Researcher: The target is Carrier domain-containing protein from Actinomycetes, with this sequence: MTAAMSRDTAETTVRTALRGFAPESYLRAVSEDDSLRATLELDSIDYLTFIERLSAARGARIEEDDYPRLATIRSCVDFLTER

The starting binder is a nanobody, numbered sequentially along its chain: EVQLLESGGGEVQPGGSLRLSCAASGSTVSAYAMSWYRQAPGKQREWVSTITRAGLTLYAESVKGRFTISRDNAKNTLYLQMSSLRAEDTAVYYCARVRKDSGTPLYRADYWGQGTLVTVKP

Here is the predicted structure of the unmutated complex.
Amino acid sequence: MTAAMSRDTAETTVRTALRGFAPESYLRAVSEDDSLRATLELDSIDYLTFIERLSAARGARIEEDDYPRLATIRSCVDFLTER
Amino acid sequence: EVQLLESGGGEVQPGGSLRLSCAASGSTVSAYAMSWYRQAPGKQREWVSTITRAGLTLYAESVKGRFTISRDNAKNTLYLQMSSLRAEDTAVYYCARVRKDSGTPLYRADYWGQGTLVTVKP
Repeated sequence: MTAAMSRDTAETTVRTALRGFAPESYLRAVSEDDSLRATLELDSIDYLTFIERLSAARGARIEEDDYPRLATIRSCVDFLTER
Repeated sequence: EVQLLESGGGEVQPGGSLRLSCAASGSTVSAYAMSWYRQAPGKQREWVSTITRAGLTLYAESVKGRFTISRDNAKNTLYLQMSSLRAEDTAVYYCARVRKDSGTPLYRADYWGQGTLVTVKP
């Protein structure tokens, strides 16, 4: 059971979890509605790494049924801020 | 062997425009993410723009709204259309093919052109 994050904390969490997939200037250029997989060209291993980082940051496993909800920065923030 | 050859650099007045080209051989420009970088004298090379394999474009904040990256798959050529040029855009511009390995990082370029000089006169 995960306590809700603020939206500011959630956005910072999502952007931190994306570190290493592209230079910081590129990551800053990603808008919150851009597809993460398409914009960063993440393969399955990259995407699972991102998911694992989000799971660690929120303190709870993310179920595979929820992966489709984690397509953009905005949708990840929405997911992390749910009660 | 993959080769990238930039052209189109030159001298231009502030506010002017240039189009840079990067002709590729040994690699299809649409099969990889392709990027432009630039390096001003005494500075580190910096990312300018990327076009992904799917055709999505991203730009560094310093050039957004002024530069447009594109590609012509039939000519196997990457372009950078530069407009509203400023003195701080003076640099050698490089095209690069982005290496895609399982894992990270997306921006690890494995082939670079030799560069084309853009000078924006004061």

Modeller: Every structure and binding effect we discuss is computed, not measured.

Researcher: Binder T50 in CDR2 rests on target Y26, and binder P105 in CDR3 grazes target G20 and F21. Do T50->P and P105->T hurt or help?

Modeller: They hurt predicted binding, so the starting design remains our template. The mutant has no reliable placement. Proline may disturb the strand at position 50, but either edit could be responsible.

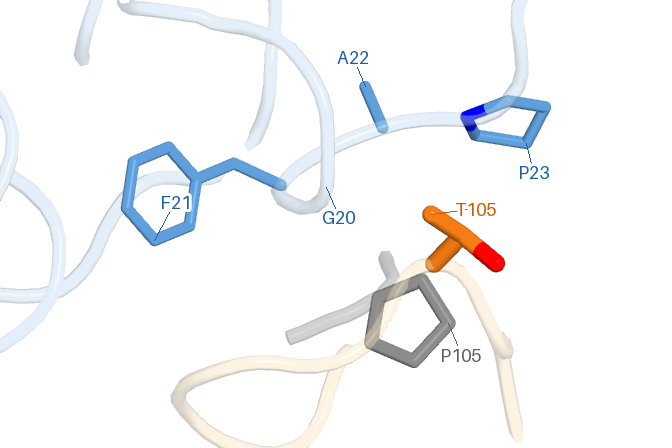
Binder P105->T near target G20, F21, A22 and P23, with the old side chain gray, the new one orange and the target's residues blue. Here and below, any dashes link polar atoms that lie close in one sampled model; only those that persist from model to model count as bonds in the text.

Researcher: Would D101->E and Y107->T be worth keeping? In the binder's CDR3, D101 has no stable contact, while Y107 lies against target A22, P23 and Y26.

Modeller: Not especially; predicted binding barely changes, and the template stays. E101 brushes target D43 and D46, and T107 skims target G20 through P23. The contacts don't explain why losing the ring costs so little.

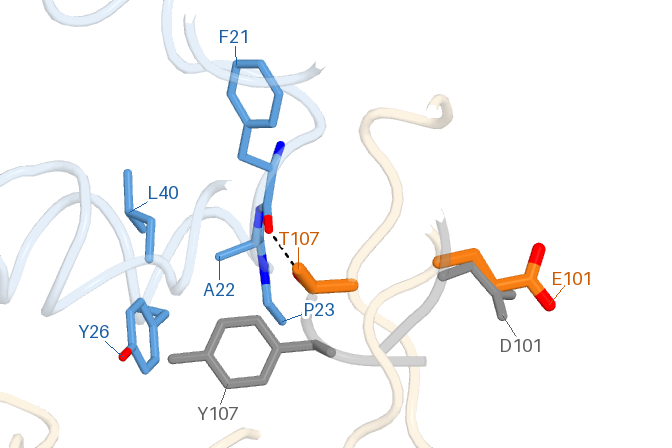
Binder Y107->T and D101->E, with target F21, A22, P23, Y26 and L40.

Researcher: In the binder's CDR2, R53 forms a salt bridge and a backbone hydrogen bond with target E41, and L56 touches target A38. Could R53->S with L56->T weaken the interaction?

Modeller: Yes, it is predicted to weaken. The docking is uncertain, but serine cannot replace arginine's charge, which may contribute.

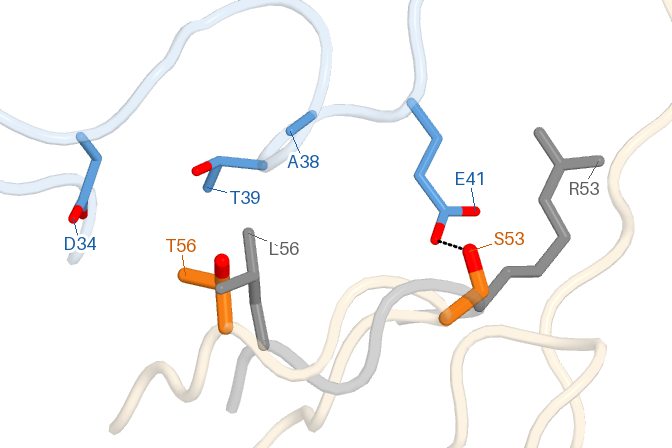
Binder R53->S and L56->T, with target D34, A38, T39 and E41.

Researcher: Does pairing R53->S with L58->Y push affinity up or down? Binder R53 holds target E41, and binder L58 nestles among target Y26, A29, V30 and T39.

Modeller: Far down, as modelled, with no dependable pose. Tyrosine may be too bulky for the leucine's niche, on top of the lost salt bridge.

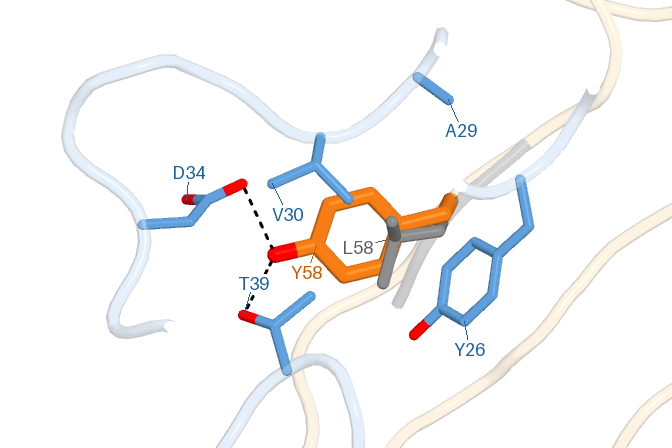
Binder L58->Y, with target Y26, A29, V30, D34 and T39.

Researcher: Binder L106 touches target Y26 and E41 and shares a backbone hydrogen bond with F21; binder Y107 covers target A22, P23 and Y26. Is binding preserved, improved or reduced after L106->W and Y107->F?

Modeller: Preserved in the prediction, so the template stands. W106 only grazes target F21, F107 keeps target A22 and P23, and binder T52 picks up target T39. That gain may offset the losses.

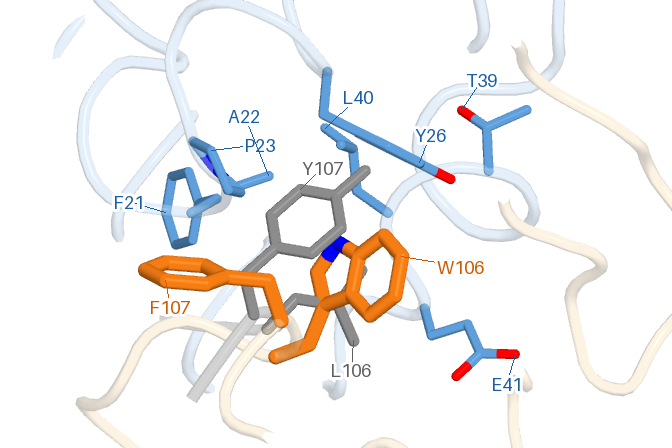
Binder Y107->F and L106->W, with target F21, A22, P23, Y26, T39, L40 and E41.

Researcher: Binder T52 leans on target E41, and binder L56 on target A38. Tell me whether T52->V and L56->S hurt or help.

Modeller: They help predicted binding, and this mutant becomes the template. V52 touches both target T39 and E41, while S56 hydrogen-bonds to T39. Binder T50 and Y107 gain hydrogen bonds to target Y26 and E41, respectively. Target T39 has a methyl and a hydroxyl, so it probably suits this pairing of nonpolar and polar neighbours.

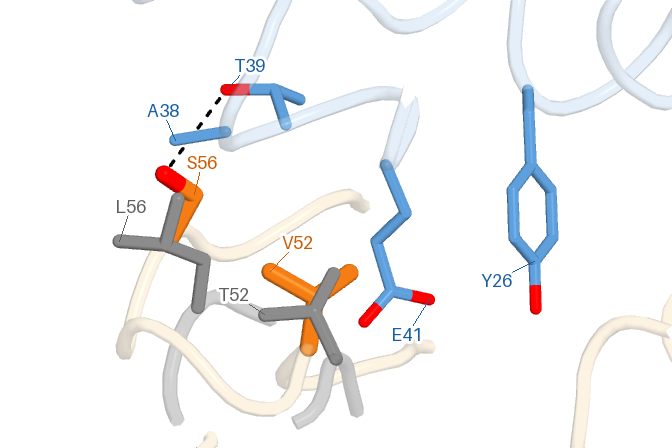
Binder T52->V and L56->S, with target Y26, A38, T39 and E41.

Researcher: Are S56->I and Y107->R worth adopting? Binder S56 hydrogen-bonds to target T39, and binder Y107 touches target P23 and Y26 and bonds to E41.

Modeller: No, predicted binding declines. I56 contacts target A38 and T39 without a hydrogen bond. R107 forms a salt bridge with target E41 and bonds to the L40 backbone, but leaves P23 and Y26. The new charge pair apparently cannot repay those losses.

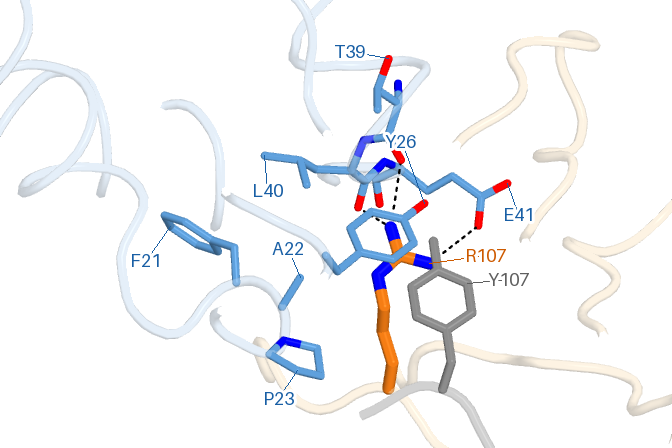
Binder Y107->R, with target F21, A22, P23, Y26, T39, L40 and E41.

Researcher: Binder A54 brushes target A38, and binder K100 hydrogen-bonds to the backbone of target F21. Could A54->D and K100->R weaken binding?

Modeller: Yes, the predicted loss is large, and no clear pose emerges. Aspartate may be unwelcome near this acidic surface, or arginine's broad tip may not fit where lysine's does.

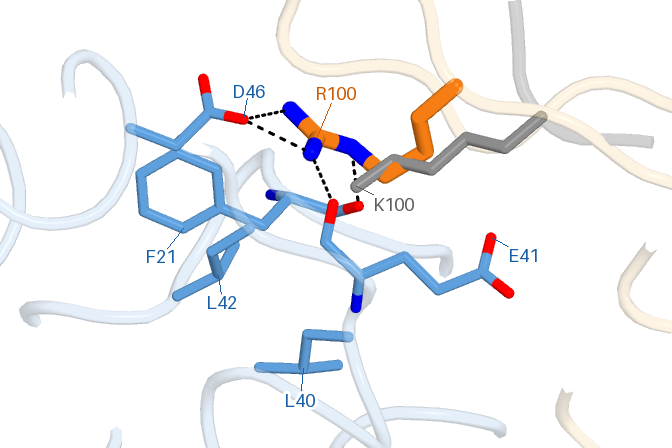
Binder K100->R, with target F21, L40, E41, L42 and D46.

Researcher: Which way do S56->E and L58->A move affinity? Binder S56 bonds to target T39, and binder L58 sits among target Y26, A29, V30 and T39.

Modeller: Sharply down in the prediction, with the placement uncertain. Alanine probably leaves the hydrophobic niche underfilled, and glutamate brings negative charge toward an acidic target.

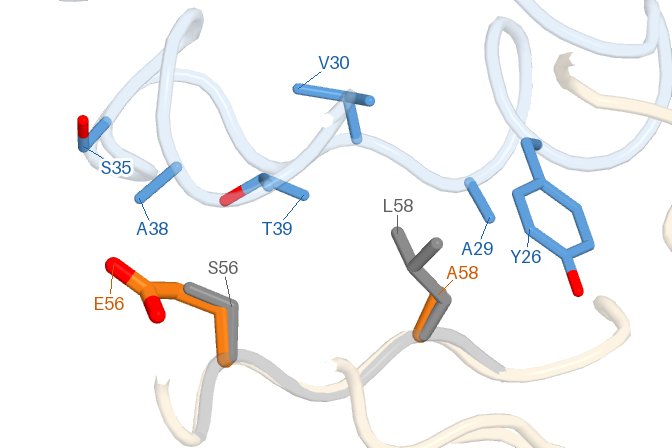
Binder L58->A and S56->E, laid onto the earlier design's pose, with target Y26, A29, V30, S35, A38 and T39.

Researcher: Binder R53 has its salt bridge to target E41, and binder T57 grazes target D34. Do R53->H and T57->N preserve, improve or reduce binding?

Modeller: They reduce predicted binding. Neither new residue holds a steady contact, and binder V52 loses target T39, although binder S56 gains target D34. Letting go of target E41 at position 53 is a plausible cause.

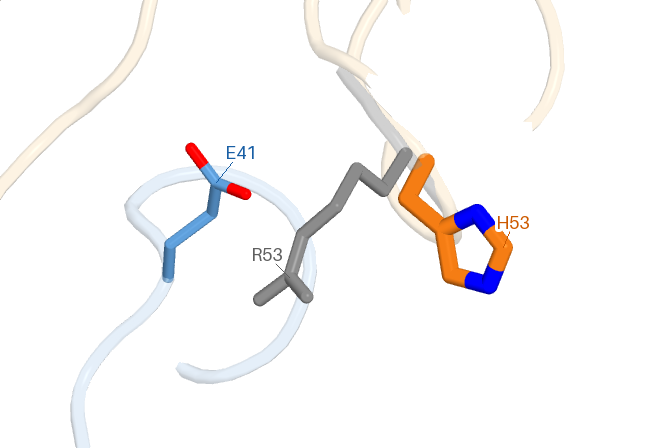
Binder R53->H, with target E41.

Researcher: Do S35->Y and Y107->T help or hurt? Binder S35 in CDR1 just reaches target Y26, while binder Y107 contacts target P23, Y26 and E41.

Modeller: They are predicted to hurt. Y35 presses on target Y26, but T107 keeps only target P23. Binder T50 and S56 lose their hydrogen bonds to target Y26 and T39, despite gains at binder K100 and L106. The added ring may crowd this region.

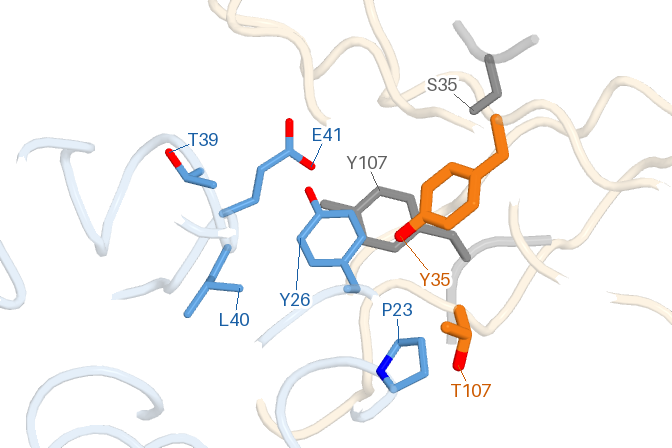
Binder Y107->T and S35->Y, with target P23, Y26, T39, L40 and E41.

Researcher: Binder A33 lightly touches target E41, the salt-bridge partner of binder R53. Would you keep A33->N and R53->N?

Modeller: No, computed binding falls steeply, leaving no trustworthy pose. Both edits alter the surroundings of target E41, and the amides may be poorly placed to replace the charge pair.

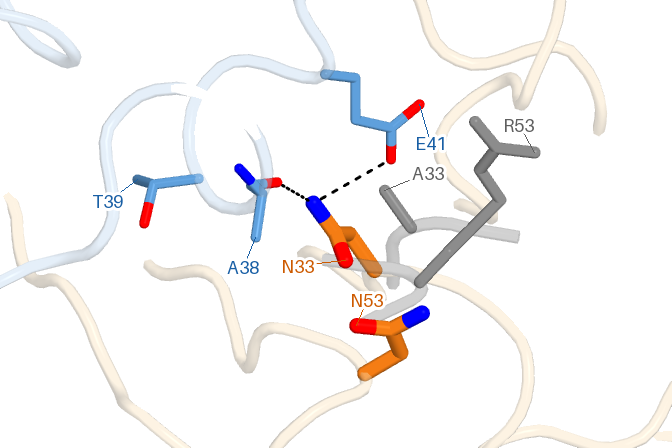
Binder A33->N and R53->N, with target A38, T39 and E41.

Researcher: Could S56->N and Y107->F weaken the interaction? Binder S56 bonds to target T39, and binder Y107 lies on target P23 and Y26 and bonds to E41.

Modeller: Unlikely; it is predicted to strengthen greatly, making this the template. N56 keeps a hydrogen bond to target T39 and also reaches A38. F107 spreads across target A22, P23, Y26, L40 and E41, and binder S35 gains a hydrogen bond to target Y26. Dropping the hydroxyl may let the ring settle better, though the edits share the credit: Y107->F brings no predicted gain alongside L106->W.

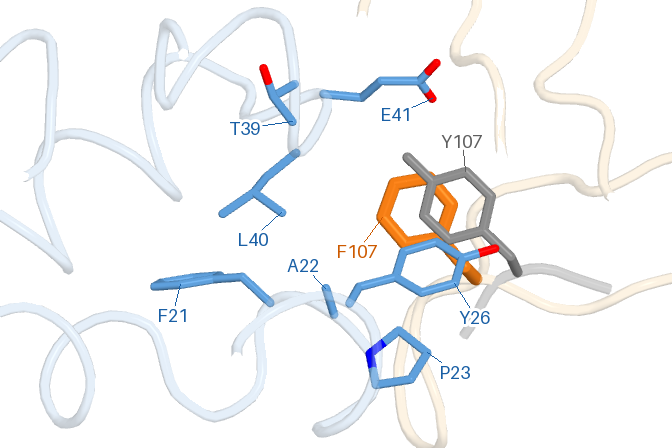
Binder Y107->F, with target F21, A22, P23, Y26, T39, L40 and E41.

Researcher: Binder L58 contacts target Y26, A29, V30 and T39, and binder L106 now lines target G20, F21 and A22. Do L58->D and L106->Y send affinity up or down?

Modeller: Far down, by prediction. The pose shifts: D58 retains only target Y26, Y106 has no lasting contact, and binder framework residue W47 loses target S25 and Y26. A charge probably suits the hydrophobic niche poorly, though both edits shed packing.

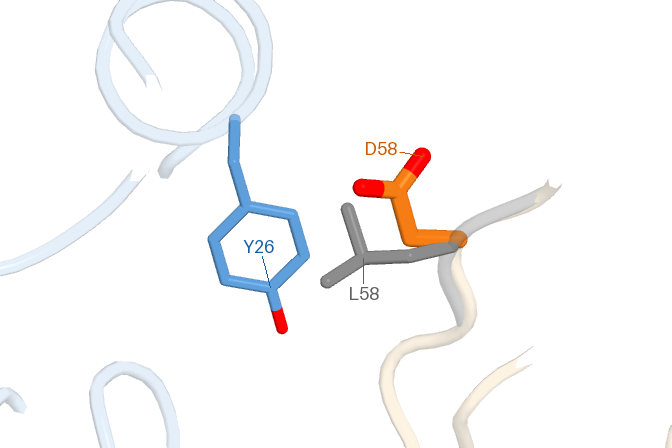
Binder L58->D, with target Y26 and the old binder laid onto the new pose.

Researcher: Binder T57 has no steady partner, while binder K100 now bonds to the backbone of target L40 and E41 and forms a salt bridge with D46. How does binding fare after T57->N and K100->V?

Modeller: Predicted binding is greatly reduced. N57 finds no partner, V100 merely grazes target E41, and binder N56 loses its packing on target A38 and T39. Valine lacks lysine's reach and charge, which likely matters here.

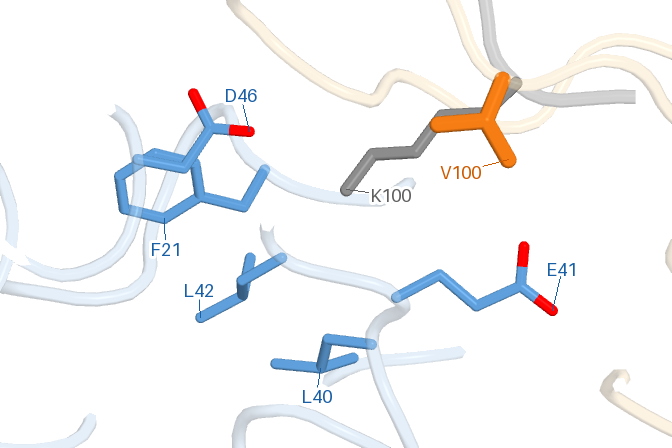
Binder K100->V, with target F21, L40, E41, L42 and D46.

Researcher: Do N56->V and L106->F hurt or help? Binder N56 touches target A38 and bonds to T39, and binder L106 rests along target G20 through A22.

Modeller: They hurt modelled binding. V56 touches target T39 without a hydrogen bond, F106 only skims target G20, and binder K100 loses its bond to the target E41 backbone. Lost polar contacts and looser packing may both contribute.

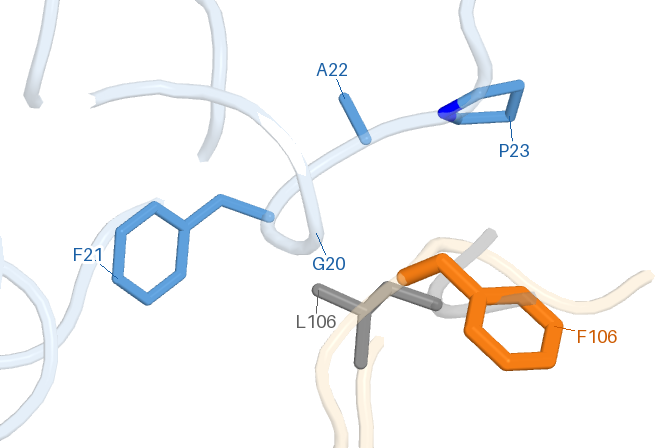
Binder L106->F, with target G20, F21, A22 and P23.

Researcher: Binder V52 sits against target T39 and E41, and binder L106 against target G20 through A22. Would V52->L and L106->Y be worth keeping?

Modeller: No, predicted binding drops sharply. L52 keeps the same partners, but Y106 disengages and binder S35 loses its bond to target Y26. Tyrosine seems to fit that target loop poorly, though extra bulk at binder position 52 could also cost.

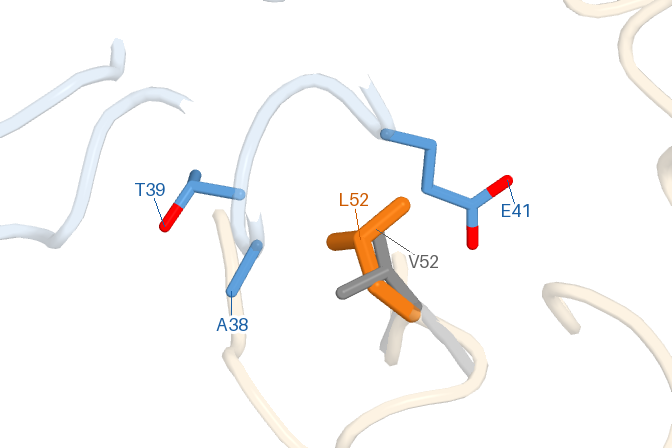
Binder V52->L, with target A38, T39 and E41.

Researcher: Could R53->T and F107->L weaken binding? Binder R53 grips target E41, and binder F107 spans target A22, P23, Y26, L40 and E41.

Modeller: Unlikely; it is expected to stay similar, so the template is unchanged. T53 hydrogen-bonds to target E41 through both backbone and side chain, perhaps replacing the salt bridge. L107 loses target P23 but keeps the other partners and adds a backbone bond to target F21. Binder S35 and T50 lose their bonds to target Y26.

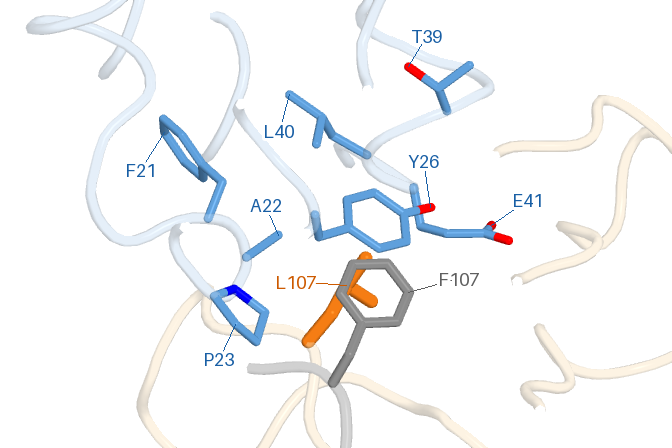
Binder F107->L, with target F21, A22, P23, Y26, T39, L40 and E41.

Researcher: Which design comes out best overall?

Modeller: The one carrying T52->V, L56->N and Y107->F, which has a confidently modelled interface and is predicted to bind far better than the start: EVQLLESGGGEVQPGGSLRLSCAASGSTVSAYAMSWYRQAPGKQREWVSTIVRAGNTLYAESVKGRFTISRDNAKNTLYLQMSSLRAEDTAVYYCARVRKDSGTPLFRADYWGQGTLVTVKP

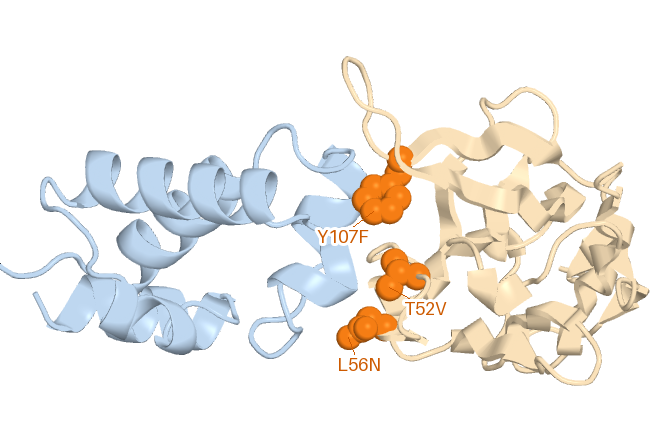
The whole final complex, with the target pale blue, the binder pale orange and side chains that differ from the start as orange spheres.

Researcher: What does this target want from a binder?

Modeller: Since the edits come in pairs, preferences at single positions are inferences. The predictions favor hydrophobic packing around target Y26 from binder W47, L58 and F107, with binder S35 and T50 supplying hydrogen bonds. Leucine also appears workable at 107, while binder L106 covers target G20 through A22.

Along target A38 through E41, they favor a compact valine at binder position 52 and a neutral hydrogen-bonding side chain at 56, especially asparagine. Binder position 53 should engage target E41, as arginine or threonine does, and binder K100 should reach the target's backbone and D46.

The predictions disfavor mutants that shrink, enlarge or charge binder L58, replace K100, or put acidic residues at 54 or 56. Aromatic rings at 106 make little contact and accompany no predicted gain.